An exposed isoleucine on a helix marks this site on an arylsulfatase from Roseobacteraceae, with neighbouring loops contributing a proline, a methionine and an aspartate. The binder is a 124-residue nanobody. All structures and outcomes here are computed, so real binding may differ.

Target sequence: MVKITCLHTAQVHVDRFDGLFAAQGWDGALDHIVRPDLLARAQADGIEAVAEDLHTLLEGAEGVDAVLCTCSTLGPLVDRFDRPTVLRIDRPAMTAAAAYPDVLIAVCLESTRSASLALFEDCAKGTAAQAQVVICPAAWPHFEAGDMNAFYRQIAQSVGQAVIAAPQTACIVLAQASMQGAAMLLSDMGVPVLATPVLAVRQAIRIARQAPA

Starting nanobody: QVQLVETGGGLVQPGGSLRLSCTASGFTFSGSLLNWVRQAPGKGLEWLSLILSRIGITSYADSVKGRFTISRDNAKNTLYLQMNSLQPDDTAVYFCARRTSLYGFDDFEYYNHWGQGTQVTVSS

Modelled complex:
Amino acid sequence: MVKITCLHTAQVHVDRFDGLFAAQGWDGALDHIVRPDLLARAQADGIEAVAEDLHTLLEGAEGVDAVLCTCSTLGPLVDRFDRPTVLRIDRPAMTAAAAYPDVLIAVCLESTRSASLALFEDCAKGTAAQAQVVICPAAWPHFEAGDMNAFYRQIAQSVGQAVIAAPQTACIVLAQASMQGAAMLLSDMGVPVLATPVLAVRQAIRIARQAPA
Amino acid sequence: QVQLVETGGGLVQPGGSLRLSCTASGFTFSGSLLNWVRQAPGKGLEWLSLILSRIGITSYADSVKGRFTISRDNAKNTLYLQMNSLQPDDTAVYFCARRTSLYGFDDFEYYNHWGQGTQVTVSS
Repeated sequence: MVKITCLHTAQVHVDRFDGLFAAQGWDGALDHIVRPDLLARAQADGIEAVAEDLHTLLEGAEGVDAVLCTCSTLGPLVDRFDRPTVLRIDRPAMTAAAAYPDVLIAVCLESTRSASLALFEDCAKGTAAQAQVVICPAAWPHFEAGDMNAFYRQIAQSVGQAVIAAPQTACIVLAQASMQGAAMLLSDMGVPVLATPVLAVRQAIRIARQAPA
Repeated sequence: QVQLVETGGGLVQPGGSLRLSCTASGFTFSGSLLNWVRQAPGKGLEWLSLILSRIGITSYADSVKGRFTISRDNAKNTLYLQMNSLQPDDTAVYFCARRTSLYGFDDFEYYNHWGQGTQVTVSS
């Protein structure tokens, strides 16, 4: 049976990604590895502090048909592992965003800023595409408290104000998986709003079934 | 067809208030970017305000910030402009105008749908 493994750093993503894969018609095996300790250590000591542990986890999973790492902070280590069957969650969205000349990348965590911008620049290599990053810092405490409506509303307010201040913005990326629900609140802005999870799930399914990208 | 019809203009004294309405038809109102724009006698167009999304994200030109308030009623397909503390230099024809994208909202060549305008005259 074709199998996908998700690697998370937050328990909340287990049910979320079960739902996302089901909504995409996934009928293979799906399992989850949850390591909140890796994110905590990466935030405290930098991503190099968790590089060997993550490498070991990814090696142990090479027998499955695809691995999806849903934590954007660990993305650079996923890239360093450099396997076609192992995906960082934010690459499909950043690849799609690189088709636009002016991109606004929204994050809620400072720990995600530089990795998200670096990924965009890698995806945009050889193009004229430019990006700027907006941080939504007032939003993250709501996520930690489980108040998802307040979390999404604060993200949408921060992003909407940033786009008004930068009228050349042609595409918006919500760079953290947790931000996905804010996309609905931005649906009437008339520019694309890309969230990471759905595009990543679609790509993981294509890879697991050996379909072209 | 797309139609935008402004009402509520008139003569007011300095310091007075008016509420303009713009009734829309022929498109999906709740998913549209609607703006207020004015043209004073002998002058060019001046963008005044826009409203985004149901959560009330709004933006205003500095010339009207704090005095004018944009709002919408999706059930009535109506955009509003509440104008307070009116002064003689607010005398203009006021237009409701539509765009399909926020991209370049300050460039009037991309505004494809305009109402007929409503006259506001502020006279001492």

Numbering is sequential along each chain, with no antibody scheme. At the outset, the nanobody's CDR2 lies against the target helix bearing that isoleucine, Ile164, while CDR3 hydrogen-bonds to the target backbone at Pro167, Met189 and Gly190.

The first variant changes nanobody Ile57 to Val and Gly104 to Asn, and predicted binding is improved. In CDR2, the shorter valine still rests on target Gln157 but trades Gly160 for Gln161. In CDR3, Asn104 keeps the backbone hydrogen bond to target Pro167, and elsewhere nanobody Arg54 settles against target Leu185. Neither change can be credited alone. Both enter the baseline, the best design so far.

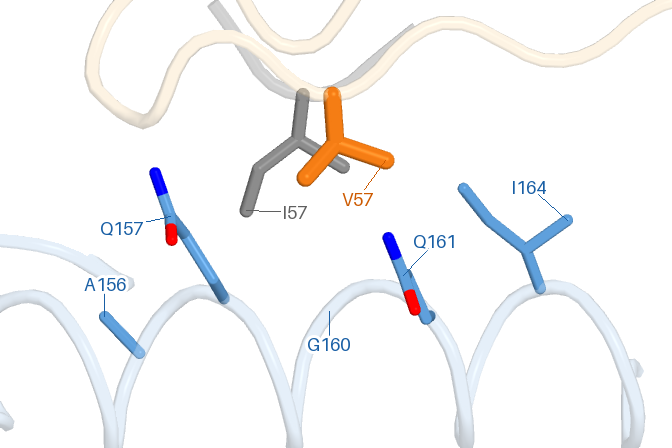
Ile57 to Val near target Gln157, Gly160 and Gln161, with the old side chain gray, the new one orange and target residues blue. The close-ups each come from a single predicted structure, whose polar contacts are dashed; some don't hold up in repeat predictions, and the text doesn't count them.

Changing Val57 to Phe, Tyr103 to Asp and Asn104 to Tyr is predicted to be very harmful. The nanobody can no longer be placed reliably. Tyr103 had covered target Gln168, Thr169 and Ala170, which a short carboxylate may do poorly, but the new rings could also crowd the interface.

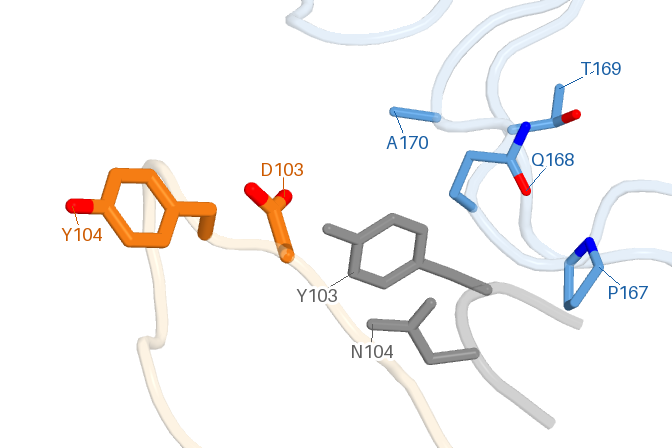
Tyr103 to Asp and Asn104 to Tyr, laid onto the baseline pose beside target Pro167 through Ala170.

With Leu33 to Ile alone, predicted binding is improved. This CDR1 leucine has no stable contact in the baseline, whereas isoleucine meets target Met189, and nanobody Leu102 gains contact with target Ile164. Branching nearer the backbone may hold the side chain better against the methionine. Ile33 is kept.

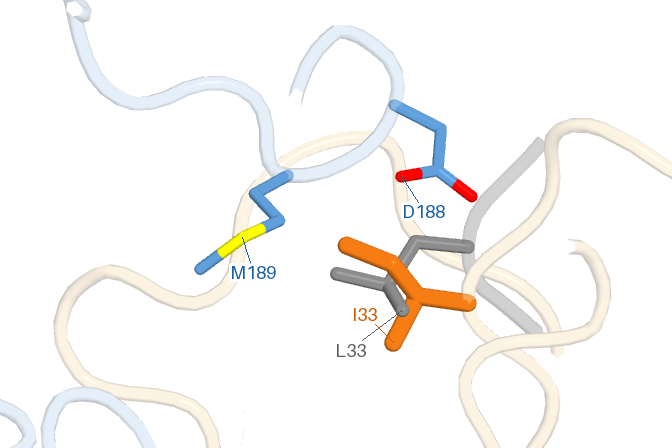
Leu33 to Ile beside target Asp188 and Met189.

Arg54 to Tyr, in CDR2, sharply reduces predicted binding. The arginine lies along target Leu185 and forms a salt bridge with Asp188. Tyrosine touches that aspartate and makes a backbone hydrogen bond to it, as nanobody Ser53 now does, while Leu102 slips off target Ile164. These neutral contacts apparently cannot replace the charge pair.

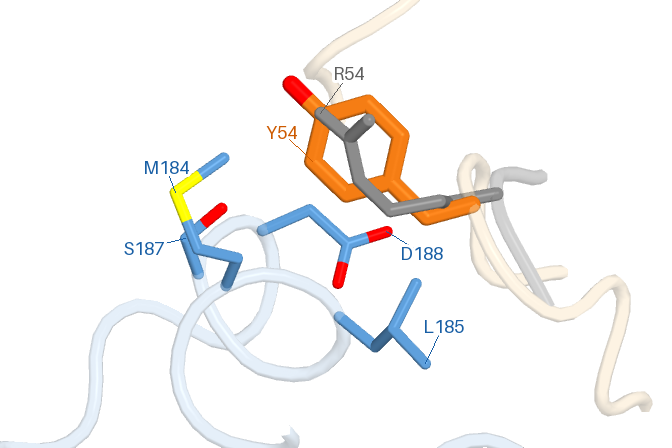
Arg54 to Tyr near target Leu185 and Asp188.

Predicted binding is also greatly reduced by Arg54 to Gly, Thr100 to Arg and Tyr103 to Arg together. No dependable pose emerges. Glycine cannot supply the salt bridge, and arginines replace both a ring that covered one target loop and a threonine that grazed the other, so the blame may be shared.

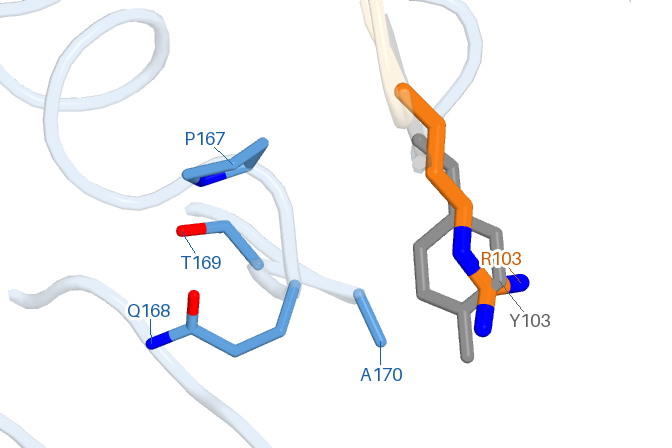
Tyr103 to Arg beside target Gln168, Thr169 and Ala170.

Ser32 to Met, in CDR1, is predicted to be harmful. The serine only brushes target Asp188, and methionine finds no lasting partner. Nanobody Leu52 also loses contact with target Ile164, suggesting that the extra bulk disturbs the neighbouring loop.

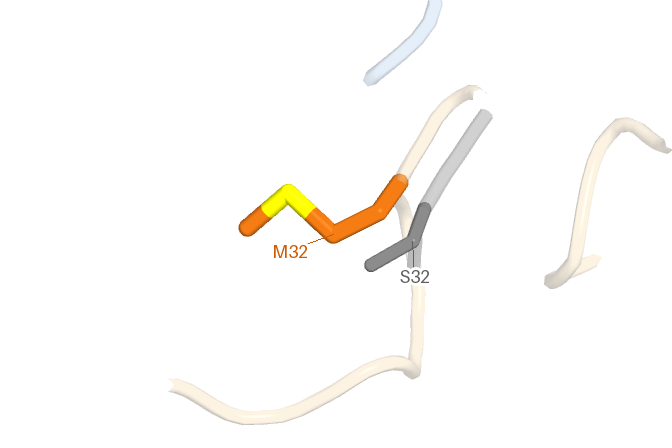
Ser32 to Met, with no target residue close enough to draw.

Pairing Gly31 to Thr with Tyr103 to Leu reduces predicted binding. Position 31 skims target Asp188 either way. Leu103 holds on to target Gln168 but gives up Thr169 and Ala170, and that thinner coverage may be the cost in this setting.

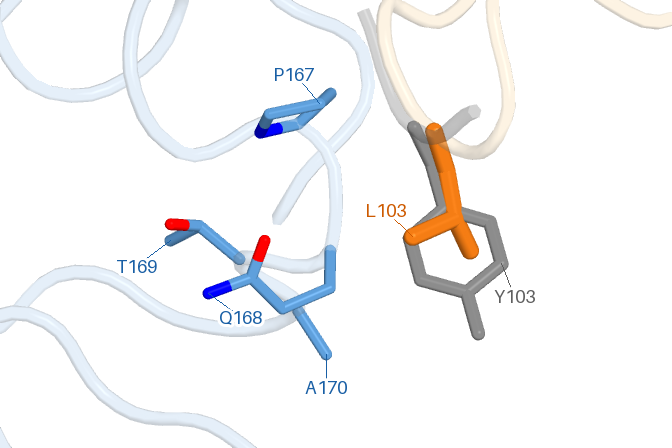
Tyr103 to Leu beside target Pro167 through Ala170.

Arg54 to Lys is predicted to be strongly harmful. Lysine still touches target Leu185 and Asp188, with hydrogen bonds to Met184 and Ser187 and a backbone one to Asp188, yet the salt bridge is gone. Positive charge alone seems insufficient, and the reach and shape of arginine's guanidinium probably matter.

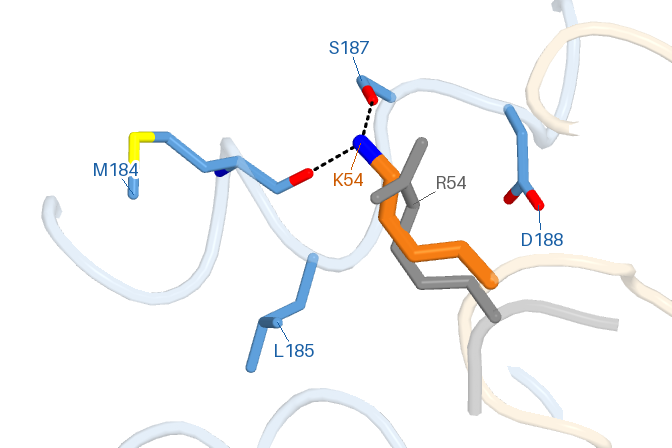
Arg54 to Lys among target Met184, Leu185, Ser187 and Asp188.

With Phe29 to Ile, Leu102 to Ile and Tyr103 to Leu, predicted binding is improved. Position 29 has no consistent target contact before or after. Ile102 keeps target Val163 and the backbone hydrogen bond with Met189 but loses packing against Ile164 and Met189. Leu103 this time reaches target Ala170 as well as Gln168. The contacts do not explain the gain, but all three changes join the baseline.

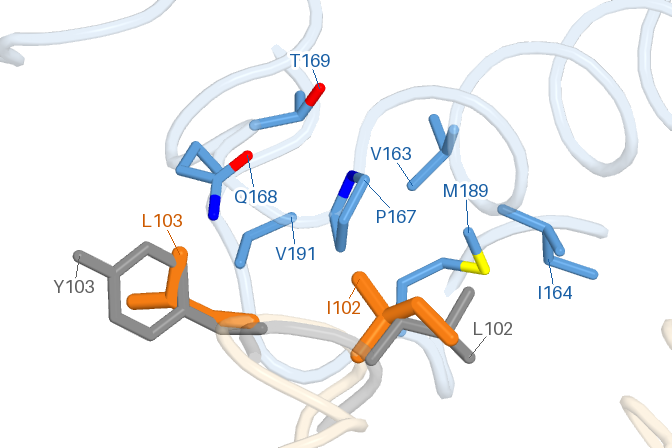
Leu102 to Ile and Tyr103 to Leu near target Val163, Ile164, Gln168 and Met189.

A variant combining Ser30 to Thr, Leu50 to Glu, Leu52 to Ile and Ser59 to Thr has much reduced predicted binding, and its pose is uncertain. In the baseline, nanobody Leu50, Leu52 and Ser59 all close around target Ile164, while Ser30 is peripheral. A carboxylate against that hydrophobic side chain is a plausible culprit, though it is not tested alone.

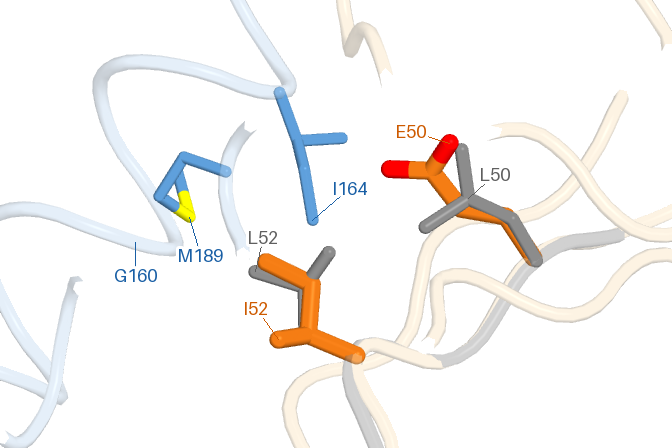
Leu52 to Ile and Leu50 to Glu, laid onto the baseline pose near target Gly160, Ile164 and Met189.

Together, Arg54 to Met, Ser101 to Thr and Ile102 to Val are predicted to be harmful. Thr101 preserves the hydrogen bond to target Gly190, and Val102 adds packing against target Met189 and Val191. Methionine retains target Leu185 but cannot pair with the charge of Asp188, which is the likeliest loss.

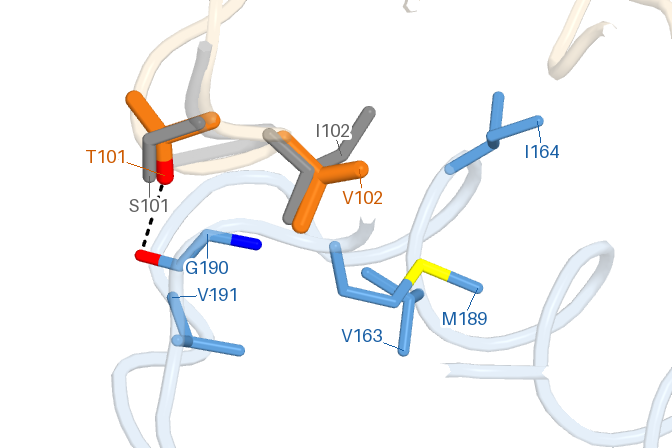
Ile102 to Val and Ser101 to Thr near target Val163, Met189, Gly190 and Val191.

Gly31 to Thr on its own leaves predicted binding essentially unchanged. Threonine now sits against target Asp188, and nanobody Ile102 picks up target Met189. The added contacts bring no evident benefit, and the baseline keeps glycine.

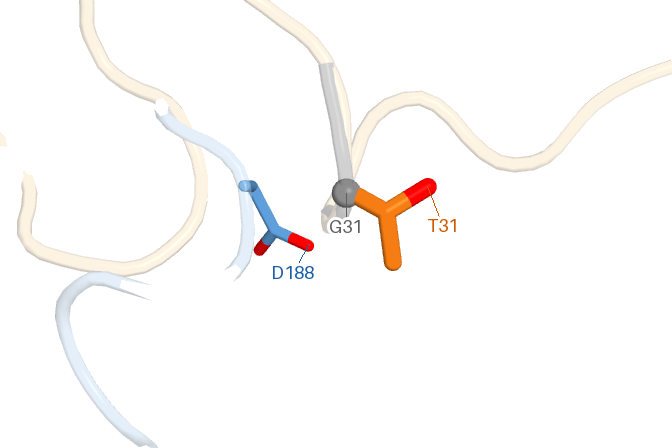
Gly31 to Thr beside target Asp188.

When Ser59 to Tyr accompanies Leu103 to Gln, predicted binding is reduced. Tyr59 extends from target Ile164 onto Gly160 and Gln161, and Gln103 hydrogen-bonds to the backbone of target Gln168 and Thr169. However, nanobody Arg54 and Ile55 lose their packing against target Leu185 and Ala156, respectively. The new contacts may come at the price of displacing CDR2.

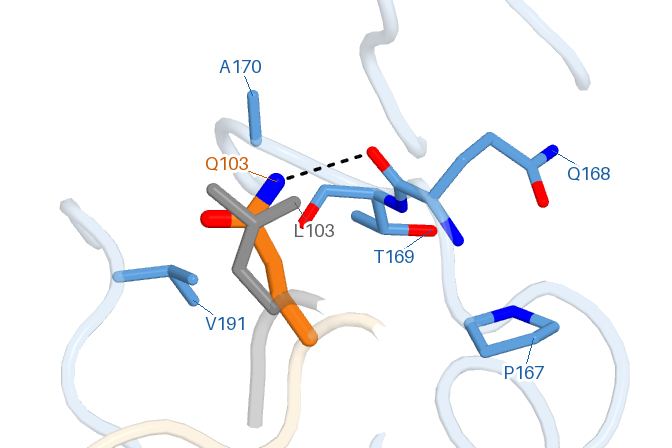
Leu103 to Gln beside target Gln168, Thr169 and Ala170.

The combination of Ser30 to Arg, Arg54 to Trp and Ile55 to Gln is predicted to be severely harmful, leaving no trustworthy pose. Tryptophan cannot form the salt bridge, and polar glutamine replaces an isoleucine seated on target Ala156 and Leu185. Either could matter, as could the new charge at position 30.

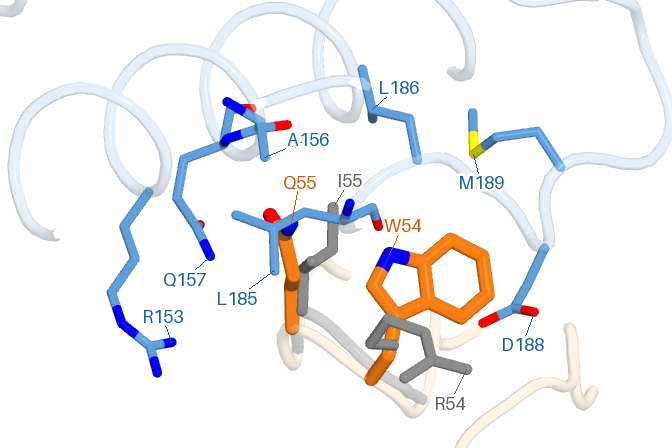
Arg54 to Trp and Ile55 to Gln, laid onto the baseline pose near target Ala156, Leu185 and Asp188.

Gly31 to Thr with Asn112 to Asp is predicted to be harmless, though no better. Thr31 again meets target Asp188, and Ile102 again gains target Met189. Position 112 in CDR3 has no regular partner as either amide or acid. Neither change is kept.

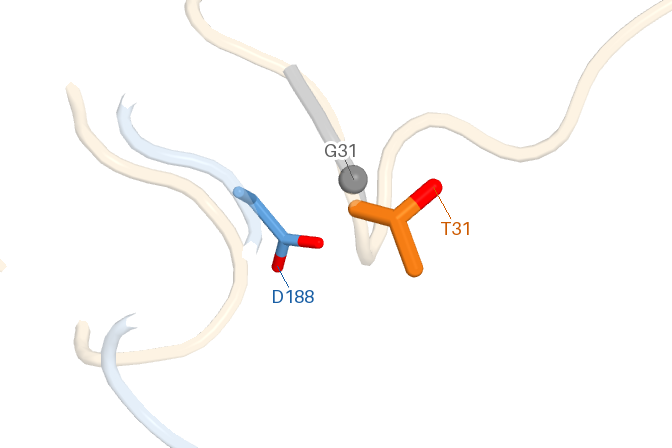
Gly31 to Thr next to target Asp188.

Changing Thr100 to Leu, Phe105 to Tyr, Asp106 to Tyr and Glu109 to Arg, all in CDR3, is predicted to be helpful. Tyr105 keeps its ring against target Ile164 and Pro167 and adds a hydrogen bond to the Ile164 backbone. Tyr106 reaches target Pro167, where the aspartate had no steady contact. Position 100 stays marginal and 109 remains off the interface. Elsewhere, nanobody Ile102 gains target Met189, while Val57 loses a contact it had acquired with target Ile164. The tyrosines offer the most plausible explanation, but no change is isolated, and all four are kept.

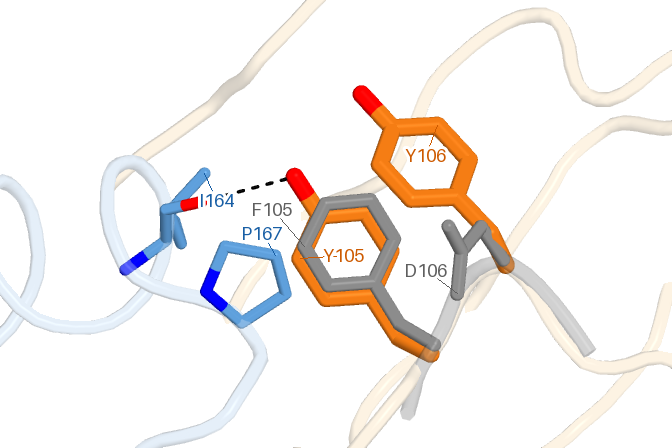
Phe105 to Tyr and Asp106 to Tyr beside target Ile164 and Pro167.

This variant is the best overall, with predicted binding greatly improved over the start. It carries Phe29 to Ile, Leu33 to Ile, Ile57 to Val, Thr100 to Leu, Leu102 to Ile, Tyr103 to Leu, Gly104 to Asn, Phe105 to Tyr, Asp106 to Tyr and Glu109 to Arg.

Final nanobody: QVQLVETGGGLVQPGGSLRLSCTASGFTISGSILNWVRQAPGKGLEWLSLILSRIGVTSYADSVKGRFTISRDNAKNTLYLQMNSLQPDDTAVYFCARRLSILNYYDFRYYNHWGQGTQVTVSS

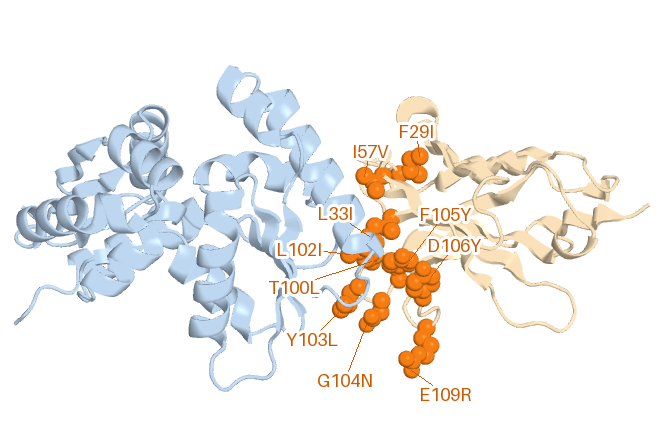
The final complex, with the target pale blue, the nanobody pale orange and side chains that differ from the start as orange spheres.

For this target, the predictions favor a largely hydrophobic grip on Ile164 and Met189, supplied by nanobody Ile33, Leu50, Leu52 and Ile102, with Ile55 covering target Ala156 and Leu185. They favor arginine at nanobody position 54, paired with target Asp188, since every variant replacing it fares worse, even with lysine. In CDR3, they favor keeping the hydrogen bonds from positions 101, 102 and 104 to the target backbone, a leucine or aromatic ring at 103, and probably tyrosines at 105 and 106 around target Pro167. More tentatively, they argue against charge at nanobody positions 50 and 103 and extra bulk at 32, 57 and 59. Added contacts seem to help little when established packing or the salt bridge is lost along the way.